# Designing a minibinder against a cytochrome P460 domain

## The surface being covered

The binder covers a mixed surface on the target, a cytochrome P460 domain-containing protein from Trueperaceae. Greasy side chains from the target's first helix and the loop after it lie beside a strongly charged region where acidic and basic residues alternate. A binder here has to bury nonpolar surface and also match charges closely. The structures are computed, and so are the outcomes: the effect of each sequence change is inferred from how a structure prediction model rates the interface. Whether any of these designs really binds is unknown.

Target sequence: MWRRWILAGLLMTVTLVGAQGARLGLPAEIADYFTWERANPQKDLEESAHPLVKDIYIDELAAQSALEASFPYGEGSTLIKERMNPETLQVTTLYAMRKVAGFDPDNGDWQYAVFEREDAGDFGGGWMSAENAGMCVGCHVKAKDTDYTFLSYLGE

Starting binder, a 67-residue minibinder: QEPLSRRERRDRLRRMRRVYRAARRFFDRNPDIFGPGDEREEFLRQLFRRLRDDPEALDRAEDFFLP

In silico complex, binder last:
């Protein structure tokens, strides 16, 4: 069909990968995260010396705080970091954090999630309890002054 | 190589989201293009990434999905 050829020509560098399950196996509230504002510069995808390429997406609530340096983030603010295989450009890990009032008051009320897949297919994982998020908090506490988010990717 | 203003970046994102929604409707009307539903979802994710990074791709996708 010529419509399929136009789509293929339009997306010549995009690799289609089969996946299982509905909406990539993600919770509905983040299933469209890749349509959010991307906080990191575009150049990091093409000239990074790192073997792993990461994009950071912020929803509309998170963007209000991040782009204006107005902290703390409002309830429901969500940030997602992608990690890609640099050879295939497949996203294999999503690190997510969302503000949930009262969830973890000593650590900024952030709830964390890790979603993972091996190569292609649905992500597995989910939102963590506060008790299980110690590794996430241990790193993010370094950015406590900007409400546990690292500004080097935001607003630059 | 003129940097886009914040307003221009947000306007571009709105254009991309409009294309994304139109593309999803197009594939709803043409279910034979992909196999099981997950292929469509991964294609849409990669389409959106392409729209961010390639100005010509956005223009062409608008012409195709938003006549």
């Amino acid at each position: 069909m010529w419509r399929r050829w136009i789509l293929a020509g339009l997306l010549m560098t995009v690799t289609l990968v089969g996946a299982q399950g509905a909406r990539l196996g993600l919770p509905a509230e983040i299933a469209d995260y890749f349509t959010w504002e991307r906080a990191n510069p575009q150049k990091d995808l093409e000239e990074s010396a790192h073997p792993l390429v990461k994009d950071i997406y912020i929803d509309e609530l998170a963007a209000q705080s991040a782009l204006e340096a107005s902290f703390p983030y409002g309830e429901g603010s969500t940030l997602i970091k992608e990690r890609m295989n640099p050879e295939t450009l497949q996203v294999t890990t999503l690190y997510a954090m969302r503000k949930v009032a009262g969830f973890d008051p000593d650590n900024g009320d952030w709830q964390y999630a890790v979603f993972e897949r091996e190569d292609a297919g649905d992500f597995g994982g989910g939102w963590m309890s506060a008790e299980n998020a110690g590794m996430c908090v241990g790193c993010h506490v370094k950015a406590k002054d900007t409400d546990y988010t690292f500004l080097s990717y935001l607003g630059e | 190589q003129e940097p886009l203003s914040r307003r221009e970046r947000r306007d571009r994102l709105r254009r991309m989201r409009r294309v994304y929604r139109a593309a999803r409707r197009f594939f709803d009307r043409n279910p034979d293009i992909f196999g099981p539903g997950d292929e469509r979802e991964e294609f849409l994710r990669q389409l959106f990434r392409r729209l961010r990074d390639d100005p010509e791709a956005l223009d062409r996708a608008e012409d195709f999905f938003l006549p």

The binder has three helices. In the starting model, its helix 1 runs past the target's Glu37, Thr35 and Asp32. Its helix 2 carries charged residues toward the target's Arg38, Asp55, Glu82 and Arg117, and places Phe48 on the target's Phe34 and Thr35. Phe43 and Leu47 in helix 2 rest on the target's Leu11, while Phe27 and Phe64 reach Leu7 and Ile6 of the target's first helix.

## Around Arg38, Asp32 and Arg117

The first step tests tryptophan in place of Asp53, in the binder's helix 2. The calculation strongly disfavors it. In the starting design, Asp53 forms a salt bridge with the target's Arg38 and packs against Gln42, with its backbone also hydrogen-bonded to Gln42. The tryptophan variant has no reliably placed interface, so its new contacts cannot be read. A likely reason is that a large, uncharged ring cannot replace an acid facing an arginine. The starting design remains the current lead.

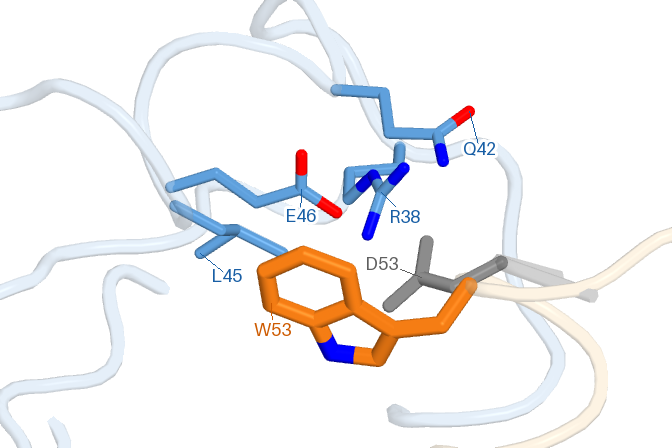
Tryptophan (orange) in place of Asp53 (gray), laid onto the earlier pose near the target's Arg38 and Gln42 (blue). Only one of the repeated predictions is pictured each time, with dashes for its possible hydrogen bonds; the text counts only contacts that most of the models share.

The next step puts glutamine in place of Tyr20, in helix 1. This variant ranks far lower. Tyr20 hydrogen-bonds to the target's Asp32 and packs against Asp32, Phe34 and Thr35. With glutamine, the model again gives no dependable placement. Glutamine is polar but has no aromatic ring, so the loss of packing surface probably matters. Tyr20 stays.

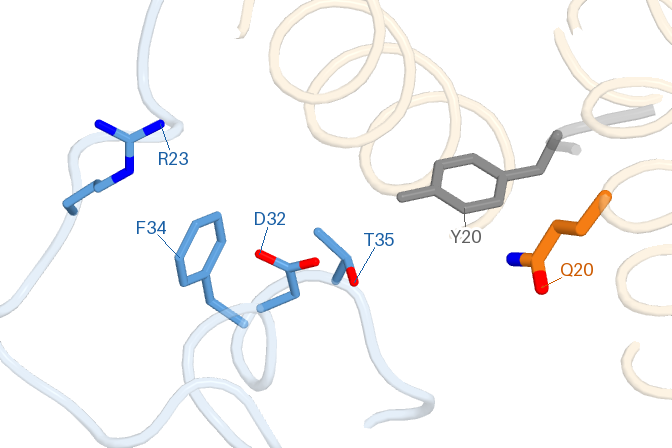
Glutamine in place of Tyr20, with the target's Arg23, Asp32, Phe34 and Thr35.

Aspartate in place of Glu42, in helix 2, is a better predicted binder than the starting design. Both acids form a salt bridge with the target's Arg117, so the charge match survives in a shorter side chain. The pose shifts, and the binder's Tyr20 gains a hydrogen bond to the target's Arg23. The contact at position 42 is the same in kind, so it does not by itself explain the gain. This substitution is carried forward, and the design with Asp42 becomes the current lead.

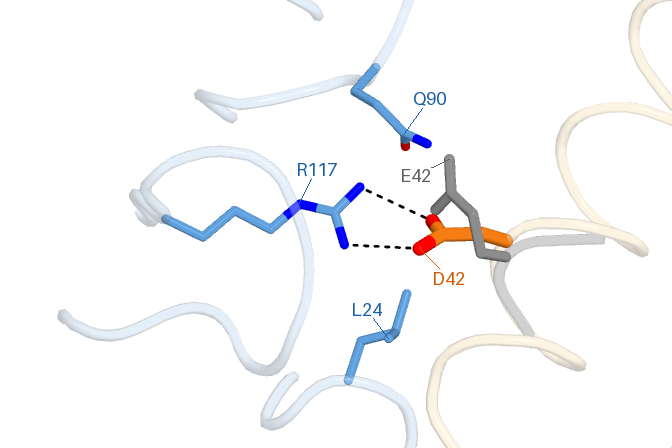
Aspartate in place of Glu42, with the target's Leu24, Gln90 and Arg117.

## Along the middle of helices 1 and 2

Three substitutions come together in the next step: tyrosine in place of Leu13 and glutamine in place of Arg24, both in helix 1, and serine in place of Arg52, in helix 2. The set is expected to hurt affinity badly. Tyr13 does find packing against the target's Trp36 and Glu60, where Leu13 had only marginal contact, and Gln24 still packs on Arg23. Ser52, however, has no steady contact, whereas Arg52 hydrogen-bonds to the backbone of Phe34 and Trp36 and packs on Arg38. The pose also shifts, and Asp42 loses its salt bridge with Arg117. The short serine may be part of the problem, but the three changes cannot be separated. None is kept.

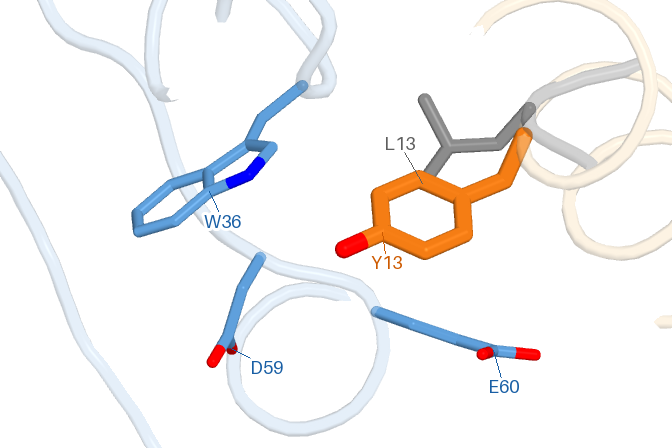
Tyrosine in place of Leu13, one of three simultaneous substitutions, with the target's Trp36, Asp59 and Glu60.

Glycine in place of Leu44, in helix 2, is a much poorer predicted binder than the current lead. Neither residue has more than a slight contact with the target's Phe34, so direct contact at this position explains little. The losses appear elsewhere as the pose shifts: Tyr20 gives up its hydrogen bond to Arg23 and its packing on Asp32, and Glu41 no longer packs on Arg23. Glycine has no side chain and tends to loosen helices, which may disturb the binder itself. Leu44 is retained.

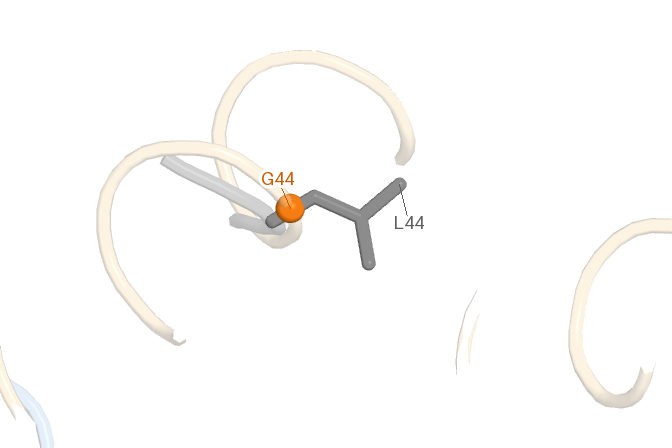
Glycine in place of Leu44, with no target residue close enough to be drawn.

Lysine in place of Arg52 tests a conservative change in helix 2. It is strongly disfavored by the calculation. Lys52 keeps the hydrogen bonds to the backbone of the target's Phe34 and Trp36, and still packs on Arg38. The pose shifts, though, and Tyr20 loses its hydrogen bond to Arg23. Since both side chains are positive, charge alone does not account for the drop, and the listed contacts leave most of it unexplained. Arg52 stays in the current lead.

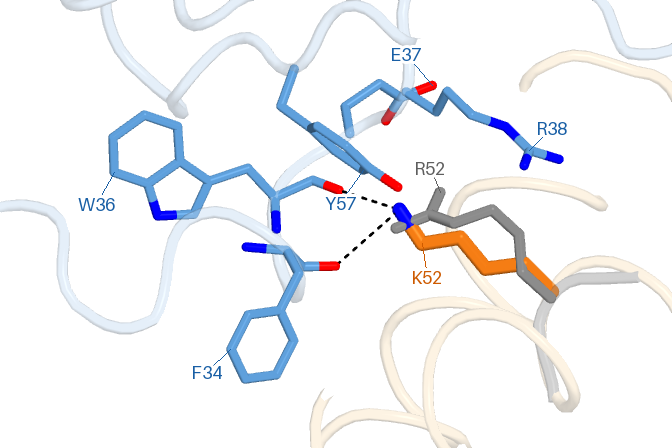
Lysine in place of Arg52, with the target's Phe34, Trp36, Glu37, Arg38 and Tyr57.

The following step returns to position 53, with arginine in place of Asp53. It ranks far below the current lead. Asp53 forms a salt bridge with the target's Arg38, while the arginine variant has no pose that can be trusted. The probable reason is charge: an arginine here would set positive against positive. The aspartate is kept.

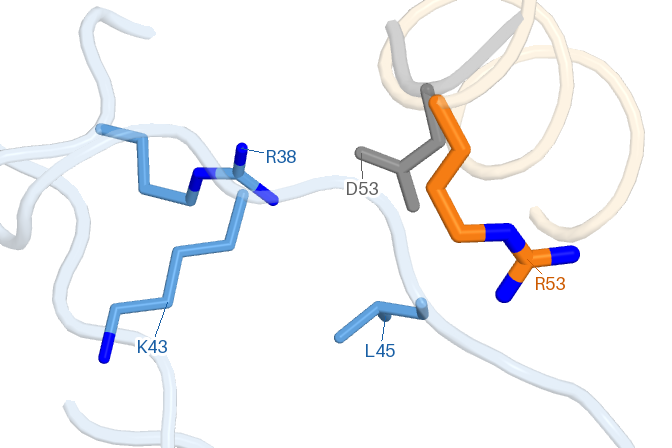
Arginine in place of Asp53, laid onto the earlier pose, with the target's Arg38, Lys43 and Leu45.

## From Leu89 to Arg23

Leucine in place of Gln46, in helix 2, is expected to enhance affinity. Gln46 has only a slight contact with the target's Gln90, whereas Leu46 packs on Leu89. Swapping a polar side chain for a nonpolar one beside a leucine plausibly accounts for some of the gain. Nearby, Arg45 gains a salt bridge with Glu82 and a hydrogen bond to the backbone of Leu89, while Arg49 gives up its own salt bridge with Glu82. Leu46 joins Asp42 in the new current lead.

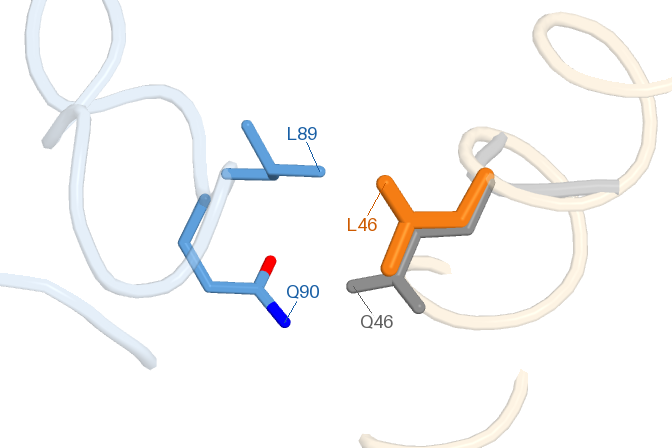
Leucine in place of Gln46, with the target's Leu89 and Gln90.

Glutamate in place of Arg24, in helix 1, is expected to reduce affinity severely. Arg24 sits close to the target's Arg23, two like charges together, so an acid might look like an improvement. Yet Glu24 settles into no lasting contact with the target. The pose shifts, Arg17 stops packing on Thr35, and Tyr20 loses both its hydrogen bond and its packing at Asp32. Reversing the charge may upset the wider fit, though the contacts do not show how. Arg24 remains.

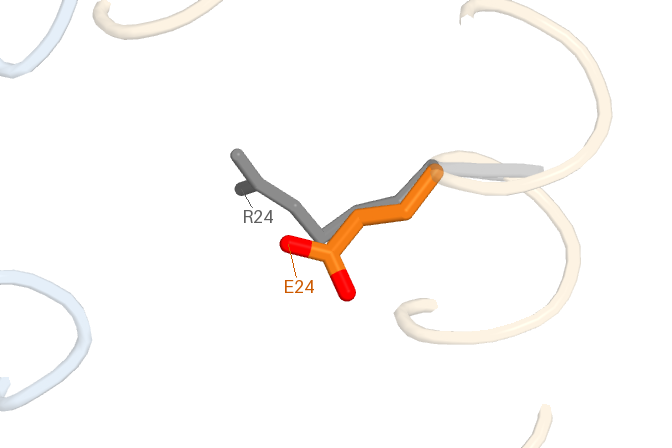
Glutamate in place of Arg24, with no target residue close enough to be drawn.

## The loops and the start of helix 2

Another step combines three substitutions: glycine in place of Pro3 in the leading loop, alanine in place of Met16 in helix 1, and alanine in place of Glu39 in the loop before helix 2. Together they rank higher than the current lead. None of the original residues has a steady target contact. Afterward, Ala39 packs on the target's Leu16 and Gln20, while positions 3 and 16 still touch nothing steadily. The pose shifts, giving Arg6 a salt bridge with Glu37 and packing on Leu67, and Leu13 packing on Glu37. A small, uncharged residue at 39 may suit the neighboring loop, but no single substitution can be credited. All three are carried forward in the new current lead.

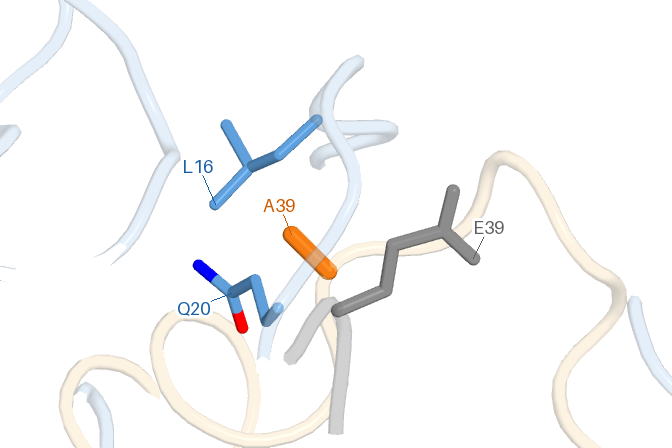
Alanine in place of Glu39, one of three simultaneous substitutions, with the target's Leu16 and Gln20.

The next combination is alanine in place of Ile33, in the loop after helix 1, with aspartate in place of Glu41 and methionine in place of Phe43, both in helix 2. The result is a poorer predicted binder. Ile33 packs on the target's Trp2 and Arg3, and Phe43 on Leu7 and Met12; their replacements hold no steady contact. Asp41 still packs on Arg23 and Leu24, but the salt bridge with Arg23 and the backbone hydrogen bond to Gln20 disappear. Lost nonpolar packing and a lost charge pair are both plausible causes, and this step cannot divide the blame. The current lead is unchanged.

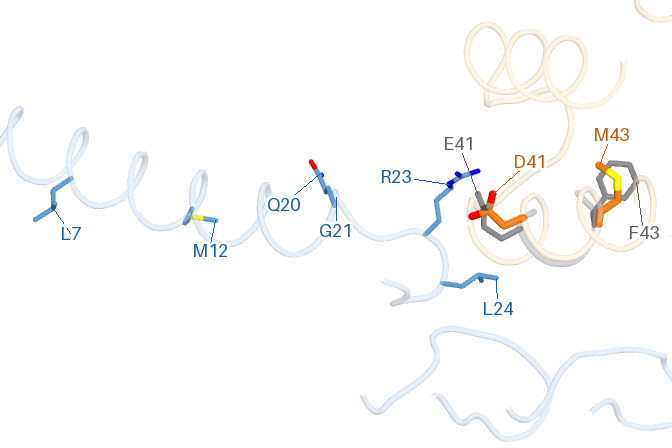
Aspartate in place of Glu41 and methionine in place of Phe43, with the target's Leu7, Met12, Gln20, Gly21, Arg23 and Leu24.

Leucine in place of Ile33, tested alone, is expected to make almost no difference. Leu33 still packs on the target's Arg3 and its backbone hydrogen-bonds to Arg4, but contact with Trp2 is gone, as is Tyr20's packing on Asp32. The two side chains are alike in size and polarity, which fits the flat result. With no clear advantage, the substitution is not adopted.

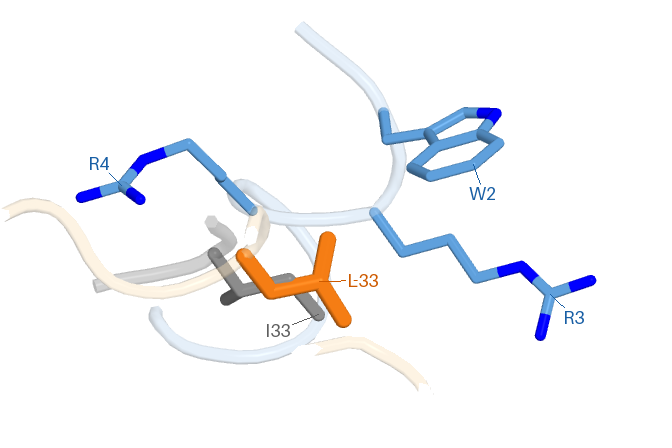
Leucine in place of Ile33, with the target's Trp2, Arg3 and Arg4.

Alanine in place of Phe43, also alone, ranks about level with the current lead. That is notable, because Phe43 packs on the target's Leu7 and Met12 and Ala43 reaches neither. Packing by Tyr20 on Asp32 and by Ile33 on Arg3 drops out too. The contacts would suggest a cost, but the calculation shows little. Phe43 is kept.

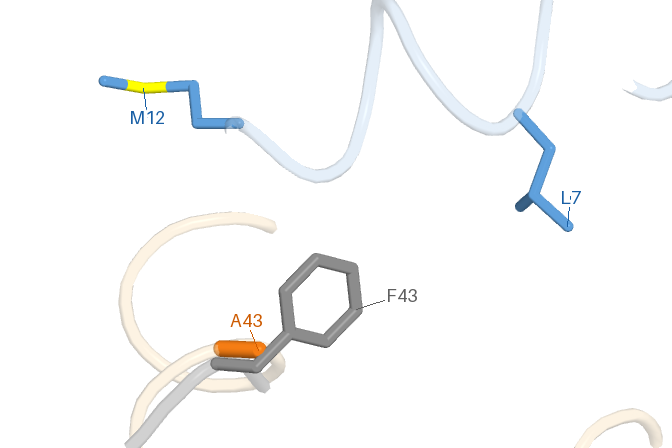
Alanine in place of Phe43, with the target's Leu7 and Met12.

## Charge along helix 1 and at Gln20

Position 24 comes up again, with aspartate in place of Arg24. This is a far poorer predicted binder, even though Asp24 forms a salt bridge with the target's Arg23. Elsewhere, the pose shifts, Ile33 stops packing on Arg3, and both Glu41 and Asp42 lose hydrogen bonds to Gln20. One favorable charge pair evidently does not make up for the rest, and the contacts do not fully explain why. The current lead keeps Arg24.

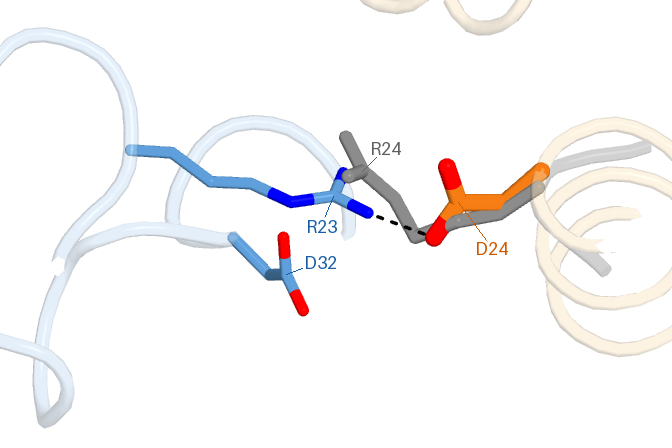
Aspartate in place of Arg24, with the target's Arg23 and Asp32.

A further step changes three arginines of helix 1: tyrosine in place of Arg6, tyrosine in place of Arg9, and phenylalanine in place of Arg17. The calculation disfavors the set heavily. Tyr6 exchanges a salt bridge with the target's Glu37 for a hydrogen bond, while still packing on Leu67. Tyr9 gains packing on Glu37 and a hydrogen bond to the backbone of Arg38. Phe17 packs on Thr35 but loses Arg17's hydrogen bond to that residue's backbone. Removing positive charge near Glu37 may outweigh the added aromatic surface, though the separate effects are unknown. All three arginines stay.

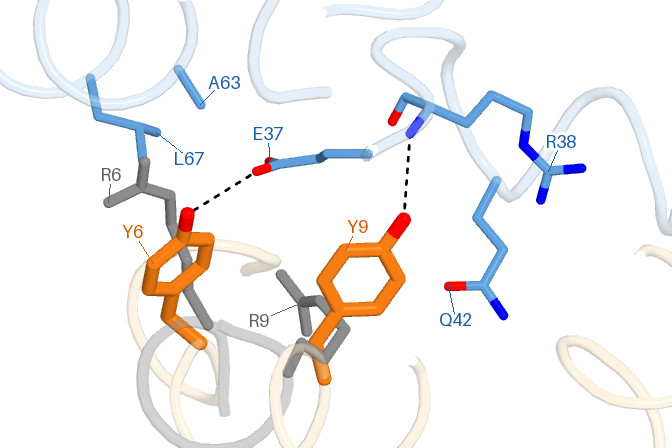
Tyrosines in place of Arg6 and Arg9, with the target's Glu37, Arg38, Gln42, Ala63 and Leu67.

Then comes lysine in place of Asp42, in helix 2. It ranks far lower. Asp42 packs on the target's Leu16, hydrogen-bonds to Gln20 and forms a salt bridge with Arg117. The lysine variant has no reliable placement. A positive side chain facing Arg117 would replace attraction with repulsion, which is the likely problem. Asp42 is retained.

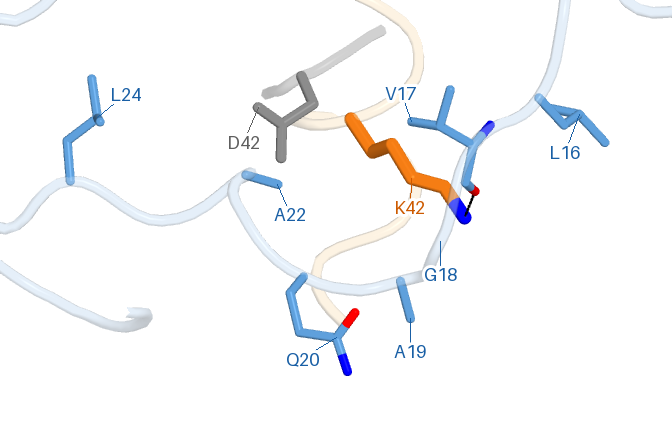
Lysine in place of Asp42, with the target's Leu16, Val17, Gly18, Ala19, Gln20, Ala22 and Leu24.

The best design overall is therefore the current lead with Gly3, Ala16, Ala39, Asp42 and Leu46. It ranks far above the starting design, and its predicted interface is modelled with confidence.

Final binder: QEGLSRRERRDRLRRARRVYRAARRFFDRNPDIFGPGDAREDFLRLLFRRLRDDPEALDRAEDFFLP

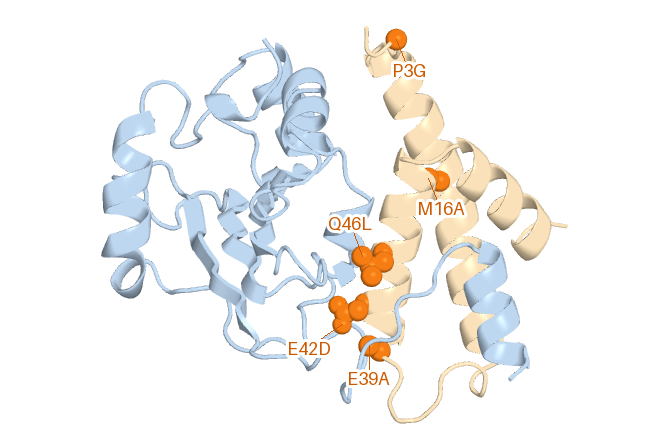
The whole final complex, with the target in pale blue, the binder in pale orange, and side chains that differ from the start as orange spheres.

## What this target wants from a binder

The predictions favor a binder that matches the target's charges residue by residue. Position 53 calls for an acid opposite Arg38: both tryptophan and arginine fail there. Position 42 also calls for an acid, opposite Arg117, with aspartate preferred to glutamate and lysine to be avoided.

Positive charge is favored on the other side. Arginine at 52 is clearly preferred to lysine, even though lysine makes similar contacts. Arginine at 24 is preferred to either acid, despite lying near Arg23. The arginines at 6, 9 and 17 are best left in place together, since their individual contributions are untested.

Tyr20 should keep its aromatic ring beside Asp32, Phe34 and Thr35; glutamine is not a substitute. Nonpolar leucine suits position 46 next to Leu89, and leucine at 44 should not become glycine, even though it hardly meets the target.

Other positions allow more freedom or leave more doubt. Ile33 tolerates leucine, and Phe43 tolerates alanine, each with little predicted change. The loss seen when 33, 41 and 43 change together leaves Glu41 worth keeping, but does not prove its role. Alanine at 39 looks compatible with Leu16 and Gln20, though its benefit cannot be separated from the changes at 3 and 16.

The broadest caution is that a new local contact is weak evidence by itself. Aspartate at 24 gains a salt bridge and still ranks far lower, so a substitution here is best judged by whether the whole predicted interface holds together.